# Nanobody design against a DUF5675 family protein

Target, a DUF5675 family protein from Gammaproteobacteria: MGSNLKLVTKSIRGIGTFGELFDGNERVCVTVERDWDNNKKEISCIPAGNYQVRRHTSPSKGDCFSLSNPNGGVTVSGPSLRDNCLIHVANYPHEVIGCIGVGSVFMDSKWGVSNSRKTLDMLKEKYPKGFELEIVRL

Starting nanobody, numbered sequentially along the chain: QVQLVESGGGLVQAEGSLRLSCLVSGDTFGLFFMGWYRQAPGKQREFVARIFGISEIKYADSVRGRFTISKDNSKKTLYLQMGSLQPEDTAVYYCRLMGYKTYWGQGTQVTVSS

Co-folded model of the target and the binder:
Amino acid sequence: MGSNLKLVTKSIRGIGTFGELFDGNERVCVTVERDWDNNKKEISCIPAGNYQVRRHTSPSKGDCFSLSNPNGGVTVSGPSLRDNCLIHVANYPHEVIGCIGVGSVFMDSKWGVSNSRKTLDMLKEKYPKGFELEIVRL
Amino acid sequence: QVQLVESGGGLVQAEGSLRLSCLVSGDTFGLFFMGWYRQAPGKQREFVARIFGISEIKYADSVRGRFTISKDNSKKTLYLQMGSLQPEDTAVYYCRLMGYKTYWGQGTQVTVSS
Repeated sequence: MGSNLKLVTKSIRGIGTFGELFDGNERVCVTVERDWDNNKKEISCIPAGNYQVRRHTSPSKGDCFSLSNPNGGVTVSGPSLRDNCLIHVANYPHEVIGCIGVGSVFMDSKWGVSNSRKTLDMLKEKYPKGFELEIVRL
Repeated sequence: QVQLVESGGGLVQAEGSLRLSCLVSGDTFGLFFMGWYRQAPGKQREFVARIFGISEIKYADSVRGRFTISKDNSKKTLYLQMGSLQPEDTAVYYCRLMGYKTYWGQGTQVTVSS
């Protein structure tokens, strides 16, 4: 039986979307995305919903994860409402373009997350085949 | 206009308890990135506790186990429950919110007598 994780996010207009990833009651890591912009490709954070998250190799991002929810219009590759939505190394909202960056903690003085590469490596070790994901937006 | 107003400070004897409140008014993103800082006379402002997001809580080592940070989003209020207070905890306590910019309250004085 695969892991079922929950990502709880808050979108802050003009700044970004910040979240916490839970495995049951355990907070696994924190996340960063762009702010919500009407699900616009390569601009908006990813819509709330239920996703399959699987290991993926991106030409630009390397070993990472991809998200899919075909019924919600999110596919690994197009054509769809959203495609190429990845979980990859990024510390700041401006370093993701429709993707999710991961980190160990929220930064104290900047809108971002810390230790993104170490955190992605931890996720790859903990969930080597991926996981099921519910994204909830507050 | 975002405003933060601290309350609950005062004079208390050592080993006593106080609960600080920080009321947030104005249009905000909610109480997502908030914390408490303090400044004793002649010293730099120092971190006390923060609560970011839903569950990311951090305490300064000097207060861990004695202080508890919490918030009530419906009341737009951040709290700091302070127990086992010592004279070294005497300071002006400030509430902080990270929004479009960093917002600070005016501070509330906490004085712990021996």

All structures and outcomes here are computed predictions, not measurements.

## The CDR1 and CDR2 surfaces

Q: The starting nanobody is the reference. Its F32 lies against target K10 and F18, while I54 touches target V8 and hydrogen-bonds through the backbone to target E20. Is F32Y/I54V predicted to hurt binding?

A: Yes, badly, and no reliable complex emerges. The added hydroxyl or the shorter aliphatic side chain may spoil the fit.

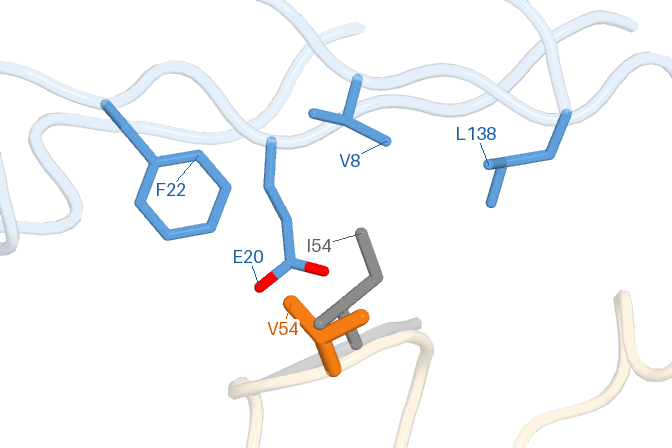
I54V near target V8, E20, F22 and L138, overlaid on the reference pose, with the old side chain gray, the new one orange and target residues blue. Here and below, any dashes link polar atoms that lie close in one sampled model; the description keeps to bonds found in a majority of the models.

Q: Binder F33 nestles among target I12, F18, F106 and W111, and S55 hydrogen-bonds to target E20. What does F33R/S55K do to predicted affinity?

A: It reduces it sharply, leaving the binding position uncertain. Losing an aromatic contact and a hydroxyl together may be too costly here.

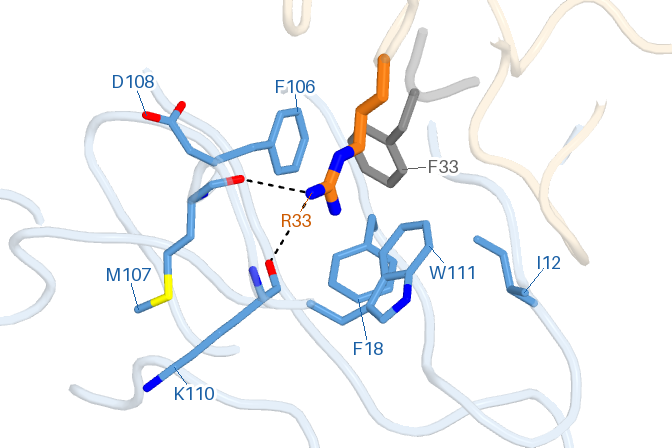
F33R with target I12, F18, F106 and W111.

Q: Binder F29 rests on target I12. Is F29L/F33R/S55K, which also alters that contact, predicted to beat the reference?

A: No, it is far worse, without a dependable pose. Leucine at 29 does not rescue the pair.

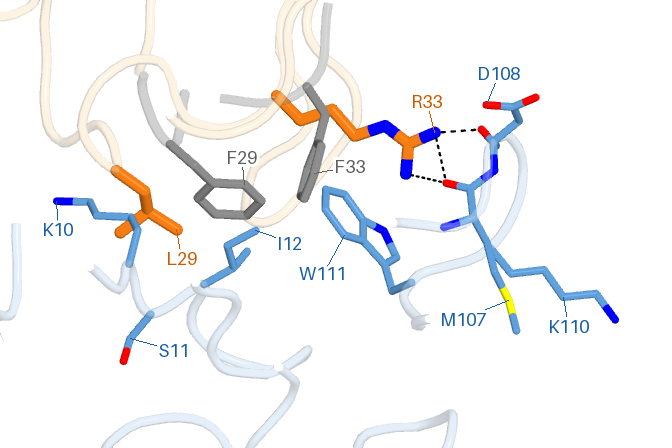
F29L and F33R with target K10, I12, M107, D108 and W111.

## CDR3 alongside the other loops

Q: Binder M98 touches target S109 and W111, and I54 touches target V8. Is I54T/M98D predicted to be better, worse or tied?

A: Much worse, with no credible docking. Both mutations put polar groups where hydrophobic side chains sat, which probably weakens packing.

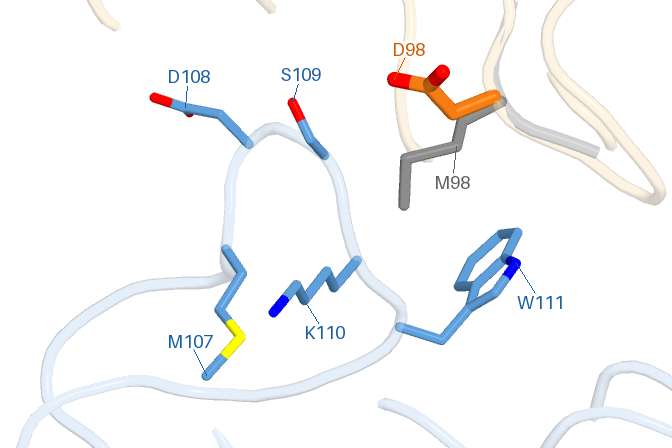
M98D near target S109 and W111, overlaid on the reference pose.

Q: Binder G99 grazes target I15 and W111. Is I54N/G99V, which also changes the contact with target V8, expected to harm binding?

A: Yes, severely, and the placement is unreliable. Asparagine may suit V8 poorly, or valine may constrain CDR3.

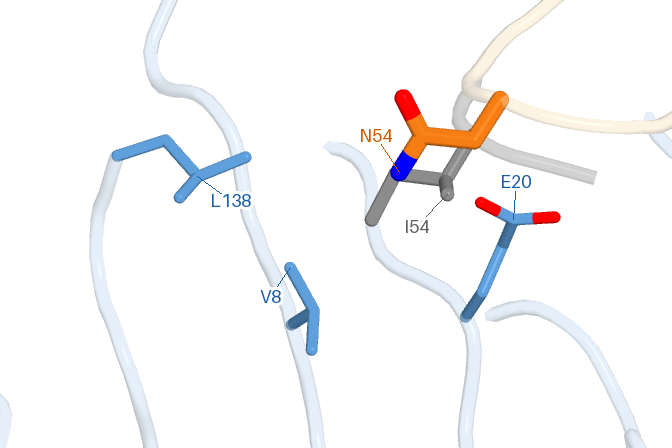
I54N with target V8, E20 and L138.

Q: Binder T102 has no lasting target contact. How does F33R/S55K/T102D affect predicted affinity?

A: It falls steeply, again with no trustworthy complex. An acid away from the interface apparently cannot offset the other two mutations.

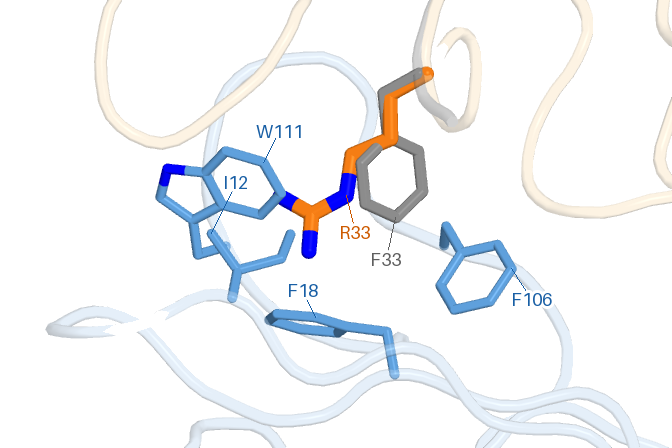
F33R among target I12, F18, F106 and W111, overlaid on the reference pose.

## Around target E20 and R27

Q: Binder E56 forms a salt bridge with target R27, touches target V105 and F106, and makes backbone hydrogen bonds with target E20 and F106. F29 contacts target I12. Is F29S/E56S the better predicted binder?

A: No, it is far worse and finds no convincing pose. Shrinking both side chains may remove too much contact.

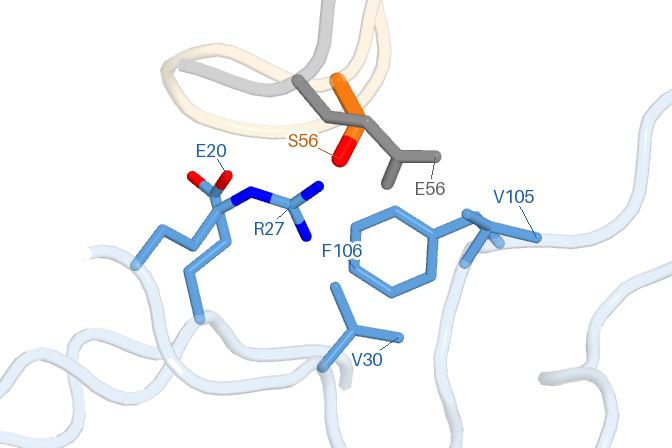
E56S with target E20, R27, V105 and F106.

Q: Binder F52 lies on target F106 and D108, while I54 and S55 hydrogen-bond to target E20. Which prediction fits F52L/I54E/S55D: better, worse or tie?

A: Worse by a wide margin, with docking unresolved. The two new acids plausibly repel E20, and an aromatic ring is lost too.

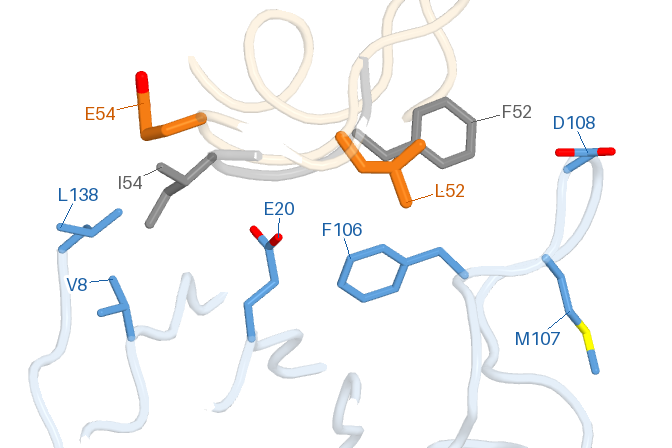
F52L and I54E near target V8, E20, F106 and D108, overlaid on the reference pose.

Q: F29Y/I54D/E56V changes the residues facing target I12, V8 and R27, respectively. Should we expect binding to suffer?

A: Yes, greatly, and no reliable arrangement appears. Aspartate near target E20 may be unfavorable, and valine cannot hydrogen-bond to R27 through its side chain.

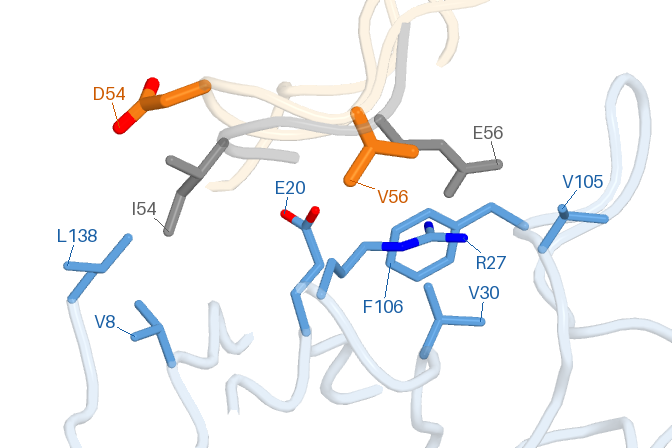
E56V and I54D near target V8, E20, R27 and F106, overlaid on the reference pose.

Q: F29L/F33R/E56S alters the contact with target I12, the ring beside target F18 and W111, and the salt bridge to target R27. What happens to predicted affinity?

A: It rises, and this candidate becomes the reference. Binder R33 hydrogen-bonds to the backbone of target M107, D108 and K110 and lies against W111. S56 keeps the backbone bond to target E20, hydrogen-bonds to E20 and R27, and touches F106. L29 only brushes target I12.

Binder F32 gains contacts with target I12, F106 and W111, perhaps covering for the lost ring. Meanwhile, R96 loses its bond to the target D108 backbone and M98 leaves W111.

Arginine can donate several hydrogen bonds to a loop's carbonyls, which may explain the gain. Yet F29L/F33R fares poorly with S55K, as does E56S with F29S, so the benefit seems to depend on the combination.

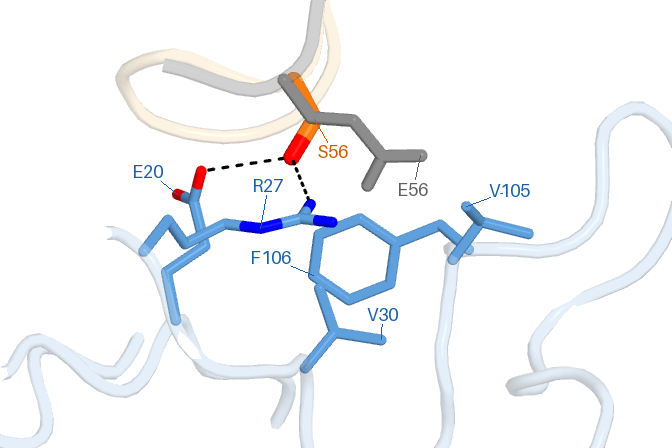
E56S with target E20, R27, V30 and F106.

Q: Binder S55 hydrogen-bonds to target E20, while Y100 bonds to the target R13 backbone and touches target I15. Is S55R/Y100H predicted to outperform the reference?

A: Yes, and it becomes the new reference. R55 retains the backbone bond to E20, rests on target F22 and hydrogen-bonds to the target N25 backbone. H100 preserves the tyrosine's contacts. Binder F52 and M98 gain contact with target W111, while F32 gives up target I12, F106 and W111.

Arginine's longer reach may help, although neither mutation is tested alone.

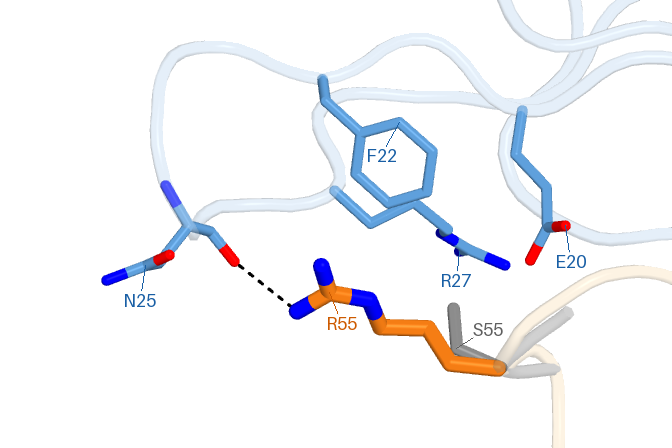
S55R with target E20, F22, N25 and R27.

## Around the target loop from F106 to W111

Q: Binder G30 skims target K10, F52 sits on target F106 and W111, and I54 contacts target V8 and F22. Is G30D/F52Y/I54T a predicted gain, loss or tie?

A: A loss. D30 touches target I12, and Y52 hydrogen-bonds to the target D108 backbone but leaves W111. T54 trades its hydrophobic contacts for another bond to target E20.

Binder R33 loses its backbone bonds to target M107 and D108 while gaining one to S109. M98 also leaves W111, though F32 regains target I12 and F106. The new contacts seemingly do not repay those lost.

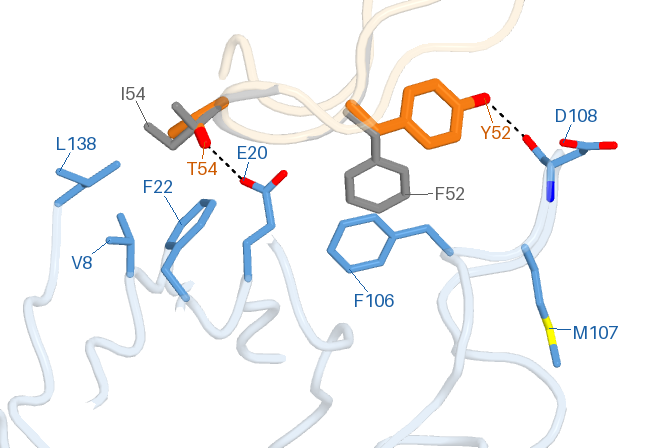
F52Y and I54T with target V8, E20, F22, F106 and D108.

Q: Binder G53 only grazes target E20, and F52 contacts target F106 and W111. Does F52Y/G53P impair predicted binding?

A: Yes, drastically, with no dependable pose. Tyrosine at 52 allows docking in the previous candidate, so proline distorting CDR2 is a reasonable suspicion.

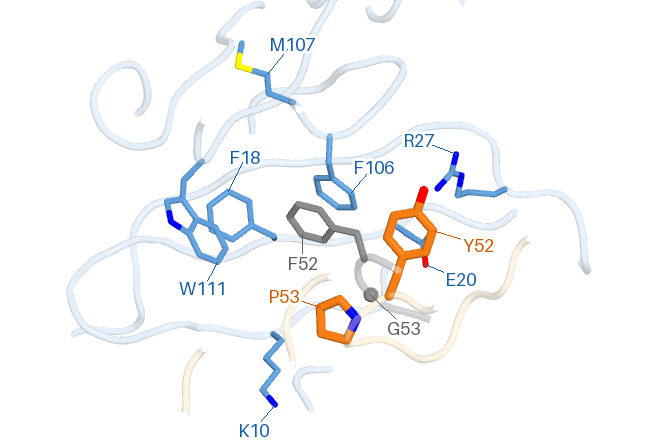
F52Y and G53P with target E20, F106 and W111.

Q: Binder R33 bonds to the backbone of target M107, D108 and K110, R55 reaches target F22 and N25, and M98 touches target W111. How does expected affinity respond to R33F/R55S/M98D?

A: It drops sharply, and the complex is uncertain. Two mutations restore starting residues, giving up the arginines' side-chain hydrogen bonds, and the third puts an acid beside W111. Any of these could contribute.

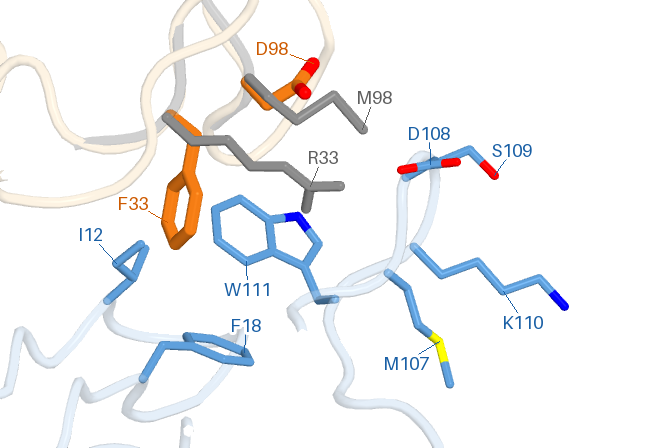
R33F and M98D near target F18, M107, D108 and W111, overlaid on the reference pose.

Q: R33E/G99Q changes the arginine bonded to the target loop and the glycine near target I15 and W111. Is it predicted to bind better?

A: No, far worse, with no credible placement. Charged glutamate cannot donate arginine's hydrogen bonds and may repel target D108. Glutamine may also crowd CDR3.

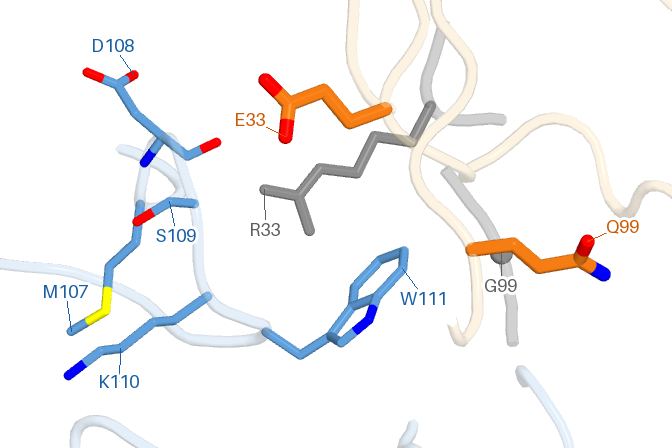
R33E and G99Q with target M107, D108, K110 and W111.

Q: Binder G30 skims target K10, F52 contacts target F106 and W111, and R55 meets target E20, F22 and N25. Is the prediction for G30Y/F52W/R55K better, worse or tied?

A: Far worse, although it docks. Y30 touches target K10 and L138, W52 touches target F106, M107 and D108, and K55 keeps the arginine's contacts. Binder F32 gains target F106, and R50 forms a salt bridge with target D108.

Positions 52 and 98 both lose target W111, which may matter, but the contacts do not explain so large a fall.

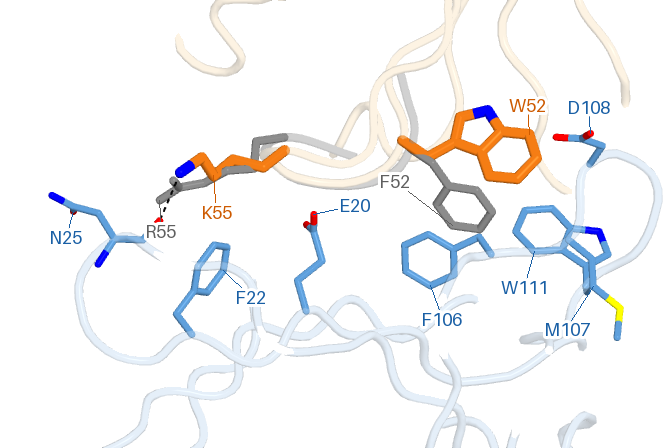
F52W and R55K with target E20, F22, N25, F106 and W111.

Q: Binder L29 brushes target K10, F52 lies on target F106 and W111, and G99 grazes target I15 and W111. Is L29F/F52Y/G99R expected to damage binding?

A: Yes, heavily, and no reliable pose emerges. Position 99 may have little room, though each replacement there comes with other mutations.

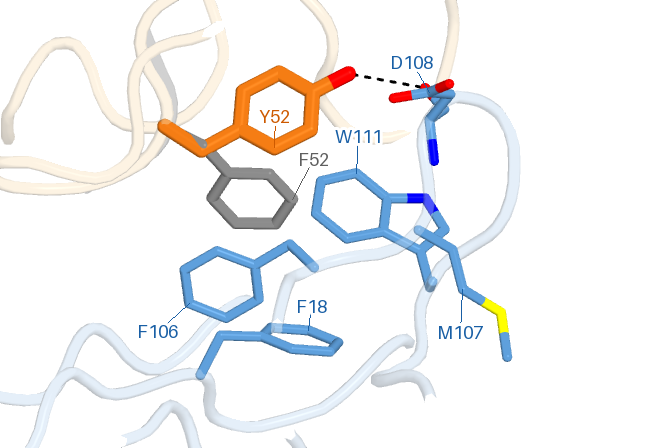
F52Y with target F18, F106, D108 and W111.

## What this target wants from a binder

The best design carries F29L/F33R/S55R/E56S/Y100H. It has a confidently modelled interface and is predicted to bind far better than the start.

Its sequence: QVQLVESGGGLVQAEGSLRLSCLVSGDTLGLFRMGWYRQAPGKQREFVARIFGIRSIKYADSVRGRFTISKDNSKKTLYLQMGSLQPEDTAVYYCRLMGHKTYWGQGTQVTVSS

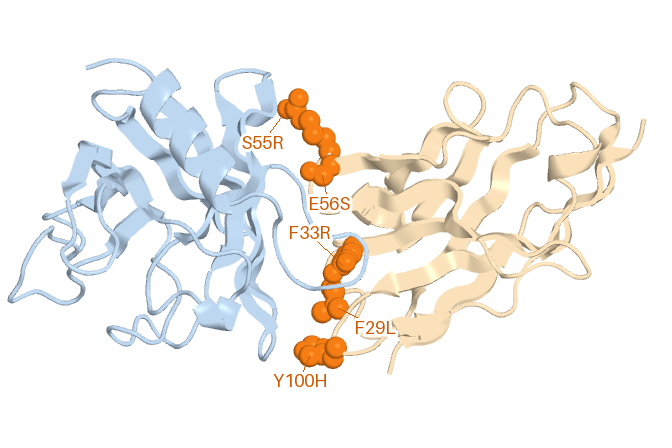
The final complex, with the target pale blue, the binder pale orange and side chains that differ from the start as orange spheres.

The predictions favor hydrophobic packing combined with backbone hydrogen bonds. In CDR1, F32 covers target K10 and F18, while R33 donates bonds to the backbone of target M107, D108 and K110.

In CDR2, they favor phenylalanine at 52 against target F106 and W111, and isoleucine at 54 against target V8 and F22. Positions 54 to 56 make backbone bonds with target E20. Long R55 reaches target F22 and N25, small polar S56 bonds to target E20 and R27, and K58 pairs with target D108. In CDR3, hydrophobic M98 rests on target W111, and H100 meets target R13 and I15.

The predictions disfavor candidates with acids at binder 33, 54, 55 or 98, lysine at 55, or replacements for F52, I54 or the glycines at 30, 53 and 99. Since every candidate combines mutations, these preferences describe combinations more securely than single residues.